# Shaping an antibody against a bacterial PemK-like protein

The binder, an antibody Fv, covered a largely helical surface of a bacterial PemK-like protein: one long helix, a short helical turn, and the adjoining strand and loops.

Target sequence: MTISQSQRRPALVIATLEGDDVILCQITSKTIKDNYSISIDDRDFETGSLKQPSNIRPNRLFTADSHIILYRIGNLTKIKINAIIGKVIEIIRK

Starting design: VH: QVQLVQSGAEVKKPGASVKVSCRASGYTLFVYALHWVRQAPGQGLEWMGWSFPFNGDTNYTQKFQGRVTLTTDTSINTAYMELSRLRPDDTAVYYCARLLDPAYTKPGFQPWGQGTLVTVSS VL: QSVLTQPPSASGSPGQSVTISCTGTSNKLRKNFYVSWYQHHPGKAPKLMIYEDSKRASGVPDRFSGSKSGNTASLTVSGLQAEDEADYYCNSYAGNERFVFGGGTKLTVL

This is the structural model for those sequences.
């Protein structure tokens, strides 16, 4: 098994788990064709910013050790993080 | 066909509370923000705030802070907005509204409920 | 909190064009915040006409158009018809996860 290299990619922390694990949601600047993608831009940040408009992918969740987190880009607004969490709940309850 | 349907008109005395229902069809109300907007007679539209039913998070303007409580009955996909300590200047038509897409968080309210007239008089 | 200023009234004859302005009290409209526009007939719920500054909502005729330049958003109604007589409101993000409506413009078709 090969652990990925030092390439930096933004991700959204959805939950903190015991044992320093986190649940993460993928973020990408690529155009997304599915019906799950949620757009974000600078207007969605309470603190911090992104270099360019991006998409959060509520259907692309993964668990990782928190040590892979290099730094915090910022915090989304409460309305935005709740909208994303709501979408995750909707997907899971399907 | 996403719809919001509200409860009927209410008449209340100053100091009382009113509970306005907002029933959703075509989507799950519990997991997304619900916004409230009112219009007093002869006035424009006034955005009151939003609530997220699933975790109780809210954001209301100072005029309404501490006076608004949202509860939800998930079995009938219905939210109840309670406005307490009513004053005569709370007389208005109250609307529930959702953003275009539940995950859309920028201005763009559609659908709207049909409105609920609340009259506060002594 | 931001204030959105609209003219209180506007008018035009059938077939003409009318533009309704919406100006913020800060530069927030210029760069960071989308504007939406609503038509409101008495006794009915407001209807979304324009979102994201210039996108028409579903079912809205193309004679309704929106734009934003600097700190001012504009709604233009061309080919005026009697049913266009209504109140029109802009709405924008107002910071702190809040929204604000403009004061409204009563459009009269002469």
């Amino acid at each position: 098994m090969t652990i990925s290299q030092s390439q930096r990619r933004p991700a959204l922390v959805i939950a903190t788990l015991e044992g320093d694990d986190v649940i993460l949601c993928q973020i990408t600047s690529k155009t997304i064709k599915d019906n799950y993608s949620i757009s974000i831009d600078d207007r969605d940040f309470e603190t911090g910013s992104l270099k360019q408009p991006s998409n959060i992918r509520p259907n692309r969740l993964f668990t990782a050790d928190s040590h892979i987190i290099l730094y915090r880009i910022g915090n989304l607004t409460k309305i935005k993080i709740n909208a994303i969490i709501g979408k995750v709940i909707e997907i899971i309850r399907k | 066909q996403v719809q919001l349907v509200q409860s009927g008109a209410e008449v209340k005395k100053p100091g009382a509370s009113v509970k306005v229902s907002c029933r959703a069809s075509g989507y799950t109300l519990f997991v997304y923000a619900l916004h409230w907007v009112r219009q007093a007679p002869g006035q424009g539209l006034e955005w009151m705030g939003w609530s997220f039913p699933f975790n109780g998070d809210t954001n209301y303007t100072q005029k309404f802070q501490g006076r608004v409580t949202l509860t939800t009955d998930t079995s009938i996909n219905t939210a109840y907005m309670e406005l307490s300590r009513l004053r005569p200047d709370d007389t208005a038509v109250y609307y529930c509204a959702r953003l275009l897409d539940p995950a859309y968080t920028k201005p763009g309210f559609q659908p709207w409920g049909q409105g609920t007239l609340v009259t506060v008089s002594s | 909190q931001s204030v959105l200023t609209q003219p209180p009234s506007a008018s035009g004859s059938p077939g003409q064009s009318v533009t309704i302005s919406c100006t913020g009290t800060s530069n927030k409209l210029r760069k960071n915040f989308y504007v939406s526009w609503y038509q409101h007939h008495p006794g009915k719920a407001p209807k979304l006409m324009i979102y994201e500054d210039s996108k028409r909502a579903s079912g809205v005729p193309d004679r309704f158009s929106g734009s934003k330049s600097g700190n001012t958003a504009s709604l233009t109604v061309s080919g005026l018809q009697a049913e266009d007589e209504a109140d029109y409101y802009c709405n924008s993000y107002a910071g702190n996860e809040r929204f604000v409506f403009g004061g409204g413009t009563k459009l009269t078709v002469l």

All structures and outcomes here came from computation, not from an assay. Residues were numbered sequentially along each chain. Binder residues are labelled heavy-chain or light-chain, and all others belong to the target.

## Round 1

Predicted affinity after heavy-chain T28A + F30P and light-chain F33I was sharply reduced. Heavy-chain Thr28 had made no steady contact, while heavy-chain Phe30 grazed Arg93 and light-chain Phe33 grazed Arg43. The variant could not be placed reliably. Such faint contacts hardly explained the loss, though proline may have distorted CDR-H1.

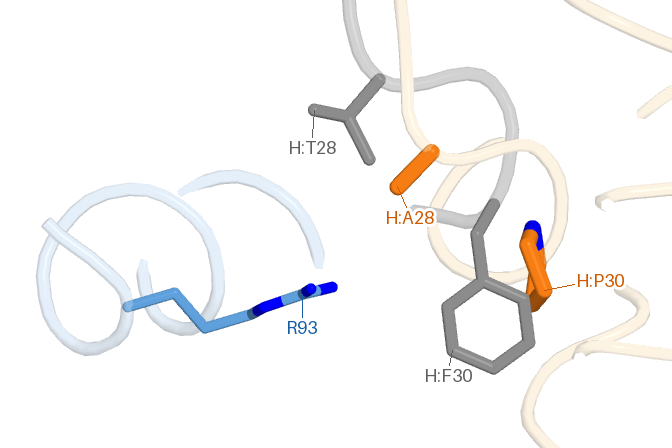
Heavy-chain T28A + F30P near Arg93, with old side chains gray, new ones orange and target residues blue. In every panel, a dashed line is a polar contact in that particular model; the discussion ignores those that don't recur across predictions.

## Round 2

With heavy-chain W50N + T105K in place, the modelled target was engaged far worse than by the running best, still the starting design. Heavy-chain Trp50 had lain against Lys78 and Ile79. Heavy-chain Thr105 had hydrogen-bonded to Asp44 and packed against Ile79 and Lys80. No dependable pose emerged, perhaps because small, polar asparagine could not replace a broad ring.

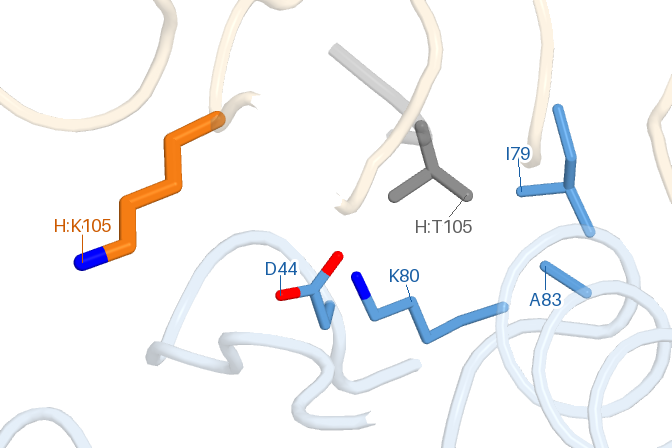
Heavy-chain T105K, laid onto the earlier pose, with Asp44, Ile79, Lys80 and Ala83.

## Round 3

According to the prediction, heavy-chain T28D + Y104N made the binder better at holding the target. Neither position had held a steady contact. Now heavy-chain Asp28 formed a salt bridge with Arg93, and heavy-chain Asn104 in CDR-H3 hydrogen-bonded to Ser39 and, through its own backbone, to Lys80. Either the charge pair or the compact amide could have helped. Both changes were carried forward.

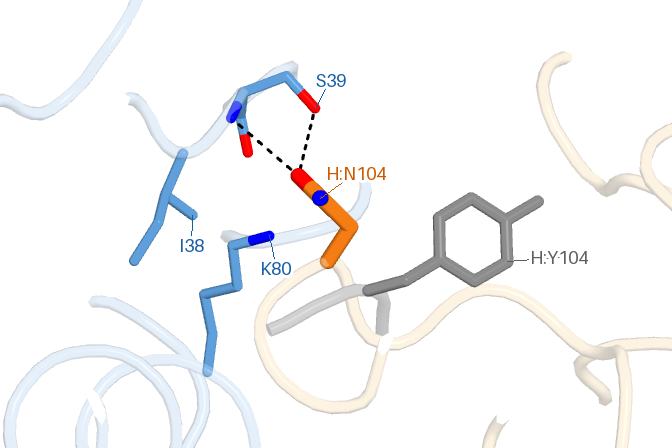
Heavy-chain Y104N beside Ile38, Ser39 and Lys80.

## Round 4

Note that heavy-chain F54N + N55L was expected to weaken the complex. In CDR-H2, heavy-chain Phe54 had covered Asn82, Ile85 and Ile89, which asparagine only brushed. Heavy-chain Leu55 rested against Asn82 but lacked the former hydrogen bond. The swap probably mismatched both sites, putting an amide by the isoleucines and a hydrocarbon by an amide.

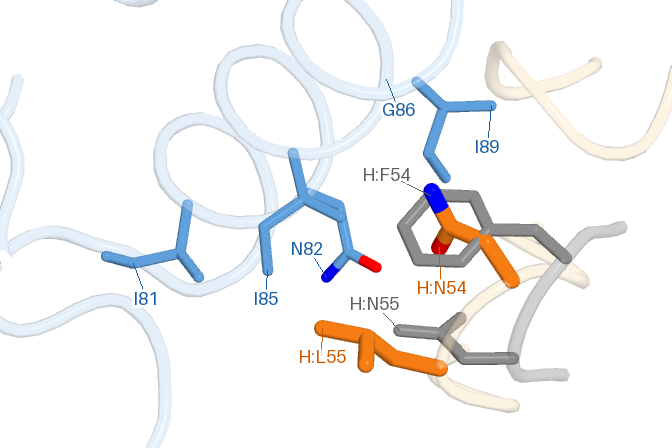
Heavy-chain F54N + N55L with Asn82, Ile85, Gly86 and Ile89.

## Round 5

Heavy-chain N104G and light-chain N32S weakened predicted binding. Heavy-chain Gly104 lost the hydrogen bonds to Ser39 and Lys80, and light-chain Ser32 lost a backbone hydrogen bond to Arg43. Two polar anchors had gone together, so their separate costs were unknown.

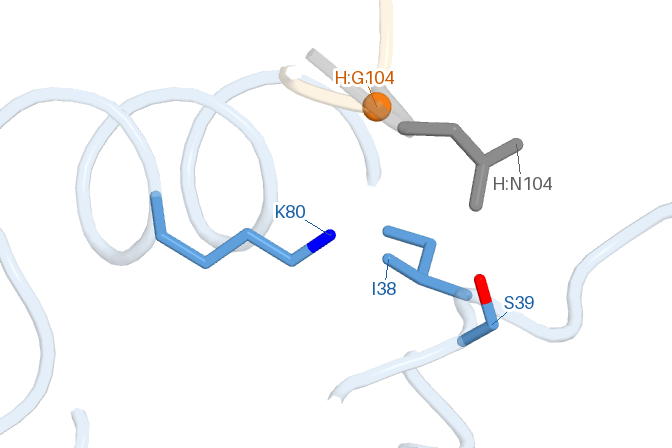
Heavy-chain N104G beside Ile38, Ser39 and Lys80.

## Round 6

When heavy-chain F52L and light-chain E97G were applied, modelled contact with the target weakened. Heavy-chain Phe52 had spanned Ile79, Asn82 and Ala83, whereas leucine reached only Asn82. Light-chain Glu97 in CDR-L3 had packed along Thr77 to Ile79 and hydrogen-bonded to the backbone of Lys78 and Ile79. Glycine had no side chain to do this, a plausible cost that new salt bridges to Lys78 and Arg43 elsewhere did not offset.

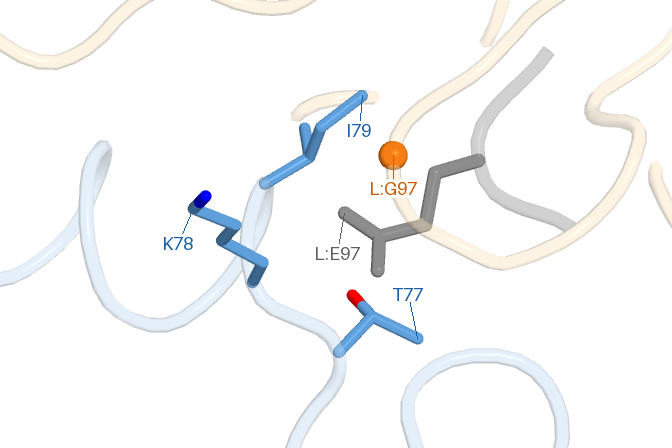
Light-chain E97G beside Thr77, Lys78 and Ile79.

## Round 7

Computed affinity after light-chain Y34F + E97D improved. Light-chain Phe34 packed against Arg43, which the tyrosine had only skimmed in the running best. Light-chain Asp97 kept both backbone hydrogen bonds, despite lying near the like-charged Glu46, and light-chain Phe99 came to rest on Ile79. The shorter acid may have allowed a closer fit, although neither change was tested alone. Both were kept.

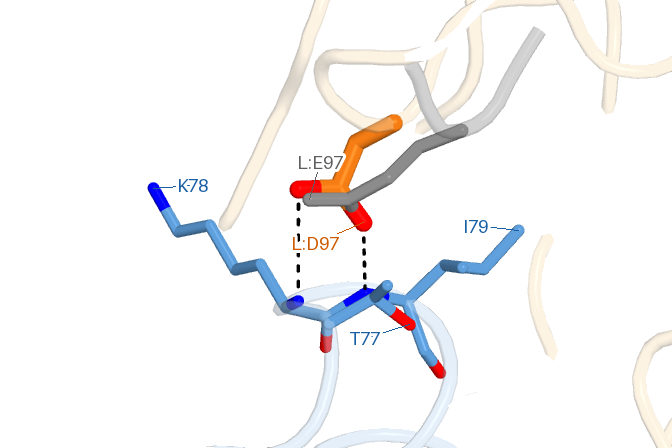
Light-chain E97D beside Thr77, Lys78 and Ile79.

## Round 8

With heavy-chain V31A + D101F and light-chain Y93L in place, the target was predicted to be engaged better than by the running best. Heavy-chain Ala31 kept valine's contact with Gly86 but gave up Ile89. Heavy-chain Phe30 took over Ile89, and heavy-chain Tyr32 settled against Gly86 and Lys87, suggesting that CDR-H1 had reseated on the helix.

Heavy-chain position 101 made no steady contact before or after, and light-chain Leu93 merely traded faint contacts with Glu46 and Thr77 for one with Ile79. Credit could not be divided, and all three changes were carried forward.

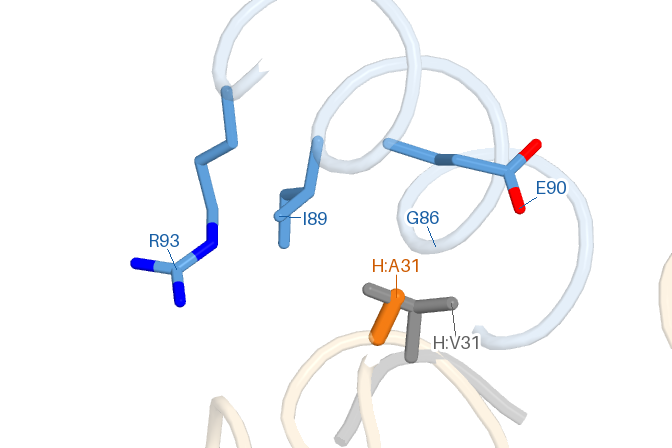
Heavy-chain V31A with Gly86, Ile89, Glu90 and Arg93.

## Round 9

According to the prediction, heavy-chain W50F + P102L made the binder about as good as before at holding the target. Heavy-chain Phe50 still covered Lys78 and Ile79, so a smaller aromatic ring seemed sufficient. Heavy-chain Leu102 lost only proline's light touch on Ala83. The running best stayed.

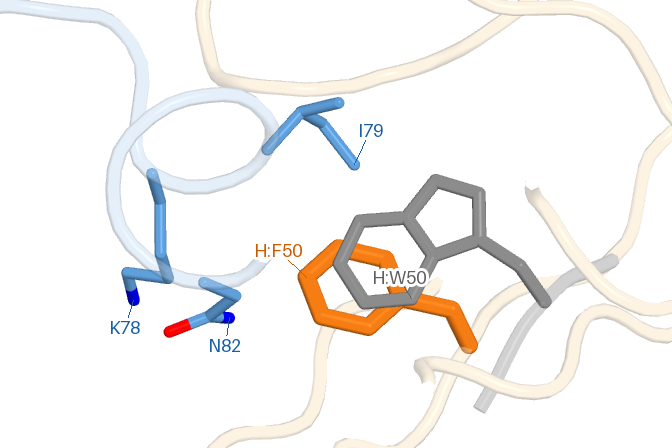
Heavy-chain W50F with Lys78, Ile79 and Asn82.

## Round 10

Heavy-chain F30L + F52V was expected to leave the complex essentially unchanged. Heavy-chain Leu30 kept Arg93 but lost Ile89, and heavy-chain Val52 kept Asn82 but lost Ile79 and Ala83. Neither ring appeared essential, which pointed toward light-chain E97G as the likelier liability in round 6. The pair was not adopted.

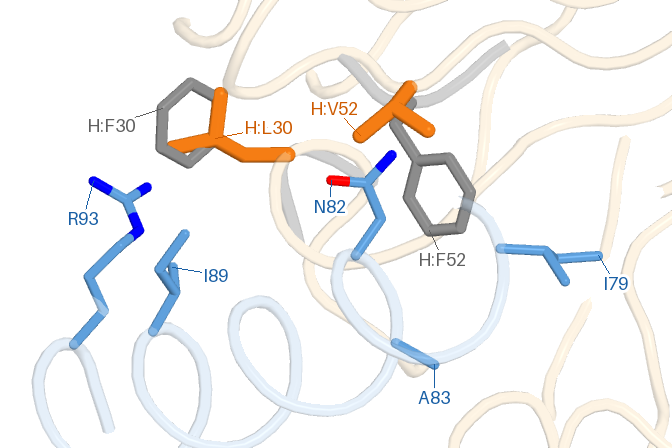
Heavy-chain F30L + F52V with Ile79, Asn82, Ala83, Ile89 and Arg93.

## Round 11

Light-chain F33W + F34P + G95R weakened binding in the model. Light-chain Trp33 gained packing on Arg43, but light-chain Pro34 and Arg30 lost theirs. Light-chain Arg95 found no steady partner where glycine had grazed Glu46. Light-chain Asp97 also lost its bonds to the Lys78 and Ile79 backbone, suggesting that the changes had disturbed the loops more widely.

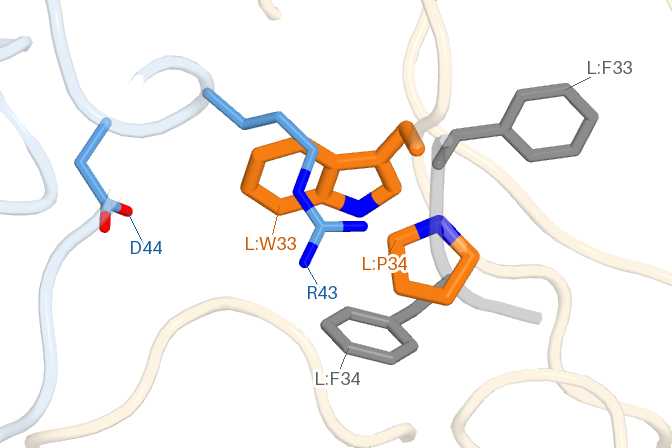
Light-chain F33W + F34P beside Arg43 and Asp44.

## Round 12

When heavy-chain A31P + F54E was applied, predicted contact with the target weakened greatly. Heavy-chain Pro31 added Ile89 to its Gly86 contact. Heavy-chain Glu54, however, retained only Ile89 from a patch that had included Asn82, Ile85 and Gly86. As in round 4, a polar replacement seemed ill suited to this largely nonpolar surface, though proline might also have strained its loop.

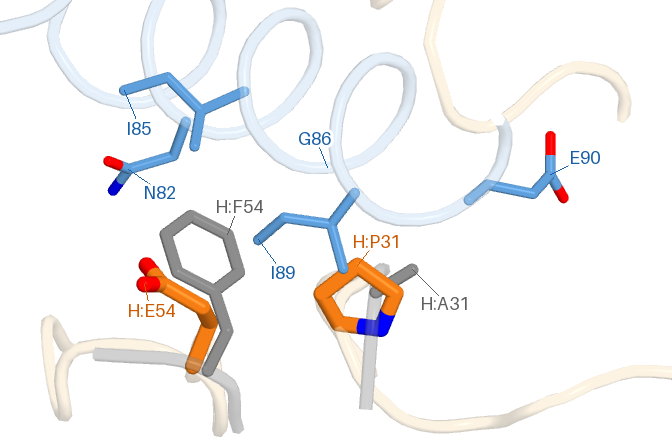
Heavy-chain A31P + F54E with Asn82, Ile85, Gly86, Ile89 and Glu90.

## Round 13

Predicted affinity after heavy-chain F30L + T105K was roughly unchanged. Heavy-chain Leu30 again kept only Arg93. Heavy-chain Lys105 exchanged packing on Ile79 and Lys80 for a backbone hydrogen bond to Lys80. Since lysine was tolerated here, heavy-chain W50N became the stronger suspect in round 2, although the surrounding design had changed. The running best remained.

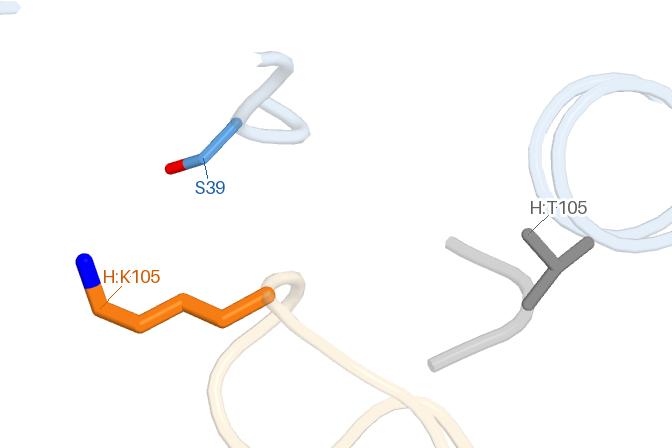
Heavy-chain T105K near Ser39, with the old binder laid onto the new pose.

## Round 14

With heavy-chain A31G + F52S + A103M in place, the target was expected to be engaged far worse than by the running best. Heavy-chain Ala31 had sat against Gly86, heavy-chain Phe52 against Ile79, Asn82 and Ala83, and heavy-chain Ala103 against Ile38. The variant had no trustworthy pose. Lost nonpolar surface or crowding by methionine were both possible causes.

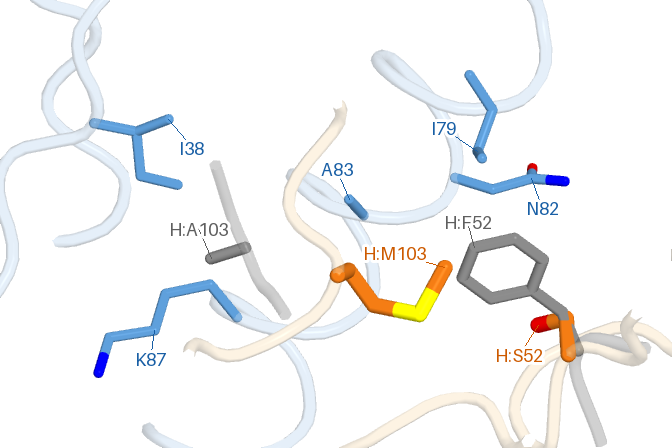
Heavy-chain F52S + A103M, laid onto the earlier pose, with Ile38, Ile79, Asn82, Ala83 and Lys87.

## Round 15

According to the prediction, heavy-chain N104L and light-chain D97Q made the binder much worse at holding the target, and its position became uncertain. Leucine's side chain could not replace the hydrogen bond from heavy-chain Asn104 to the Ser39 backbone. Neutral glutamine was probably a poorer partner than light-chain Asp97 for the backbone amides of Lys78 and Ile79. Either change could have been responsible.

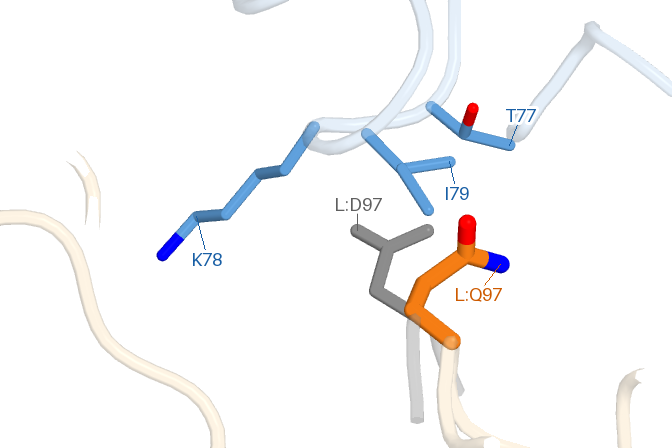
Light-chain D97Q beside Thr77, Lys78 and Ile79.

## Round 16

Heavy-chain F52I + D57T and light-chain F99I were expected to weaken the complex. Heavy-chain Ile52 reached only Asn82, heavy-chain Thr57 lost aspartate's hydrogen bond to Asn82, and light-chain Ile99 lost contact with Ile79. Valine had been tolerated at heavy-chain position 52, so the other losses, or their sum, more likely mattered.

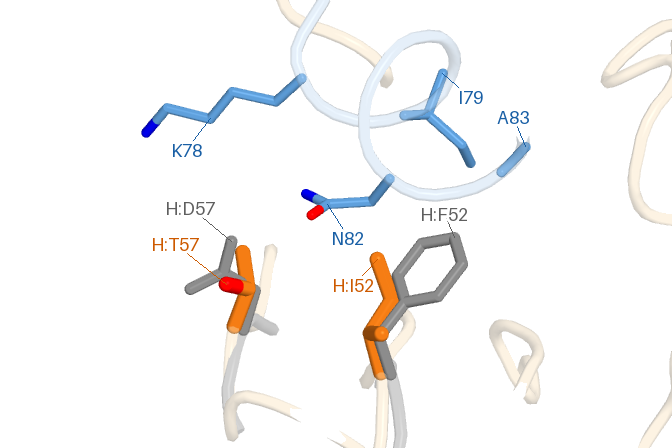
Heavy-chain F52I + D57T with Lys78, Ile79, Asn82 and Ala83.

## The resulting design

The best design came from round 8 and carried heavy-chain T28D + V31A + D101F + Y104N and light-chain Y34F + Y93L + E97D. Its interface was modelled with confidence, and its predicted binding was far better than at the start.

Final design: VH: QVQLVQSGAEVKKPGASVKVSCRASGYDLFAYALHWVRQAPGQGLEWMGWSFPFNGDTNYTQKFQGRVTLTTDTSINTAYMELSRLRPDDTAVYYCARLLFPANTKPGFQPWGQGTLVTVSS VL: QSVLTQPPSASGSPGQSVTISCTGTSNKLRKNFFVSWYQHHPGKAPKLMIYEDSKRASGVPDRFSGSKSGNTASLTVSGLQAEDEADYYCNSLAGNDRFVFGGGTKLTVL

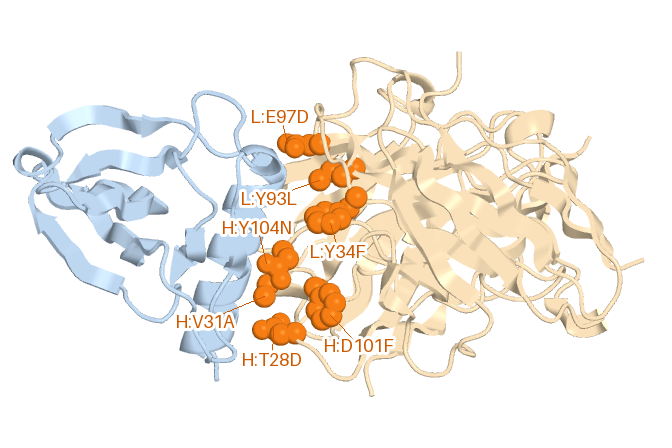
The final complex, with the target pale blue, the binder pale orange and side chains that differ from the start as orange spheres.

## What the target wanted

With changes always made in groups, these preferences remained inferences. The predictions favored nonpolar cover along the long helix: aromatic rings at heavy-chain 50 and light-chain 99 by Ile79, phenylalanine at heavy-chain 54 over Ile85 and Ile89, and alanine at heavy-chain 31 against Gly86.

Around that cover, they favored an acid at light-chain 97 for the Lys78 and Ile79 backbone, asparagine at heavy-chain 104 for Ser39, and aspartate at heavy-chain 28 for Arg93. Heavy-chain Asn55 and Asp57 supplied hydrogen bonds to Asn82, while light-chain Phe34 packed against Arg43.

Heavy-chain positions 30, 52 and 105 tolerated some substitution. The predictions argued against polar residues at heavy-chain 50 or 54, against removing the hydrogen-bonding side chains, and, more tentatively, against new prolines in CDR-H1 or CDR-L1.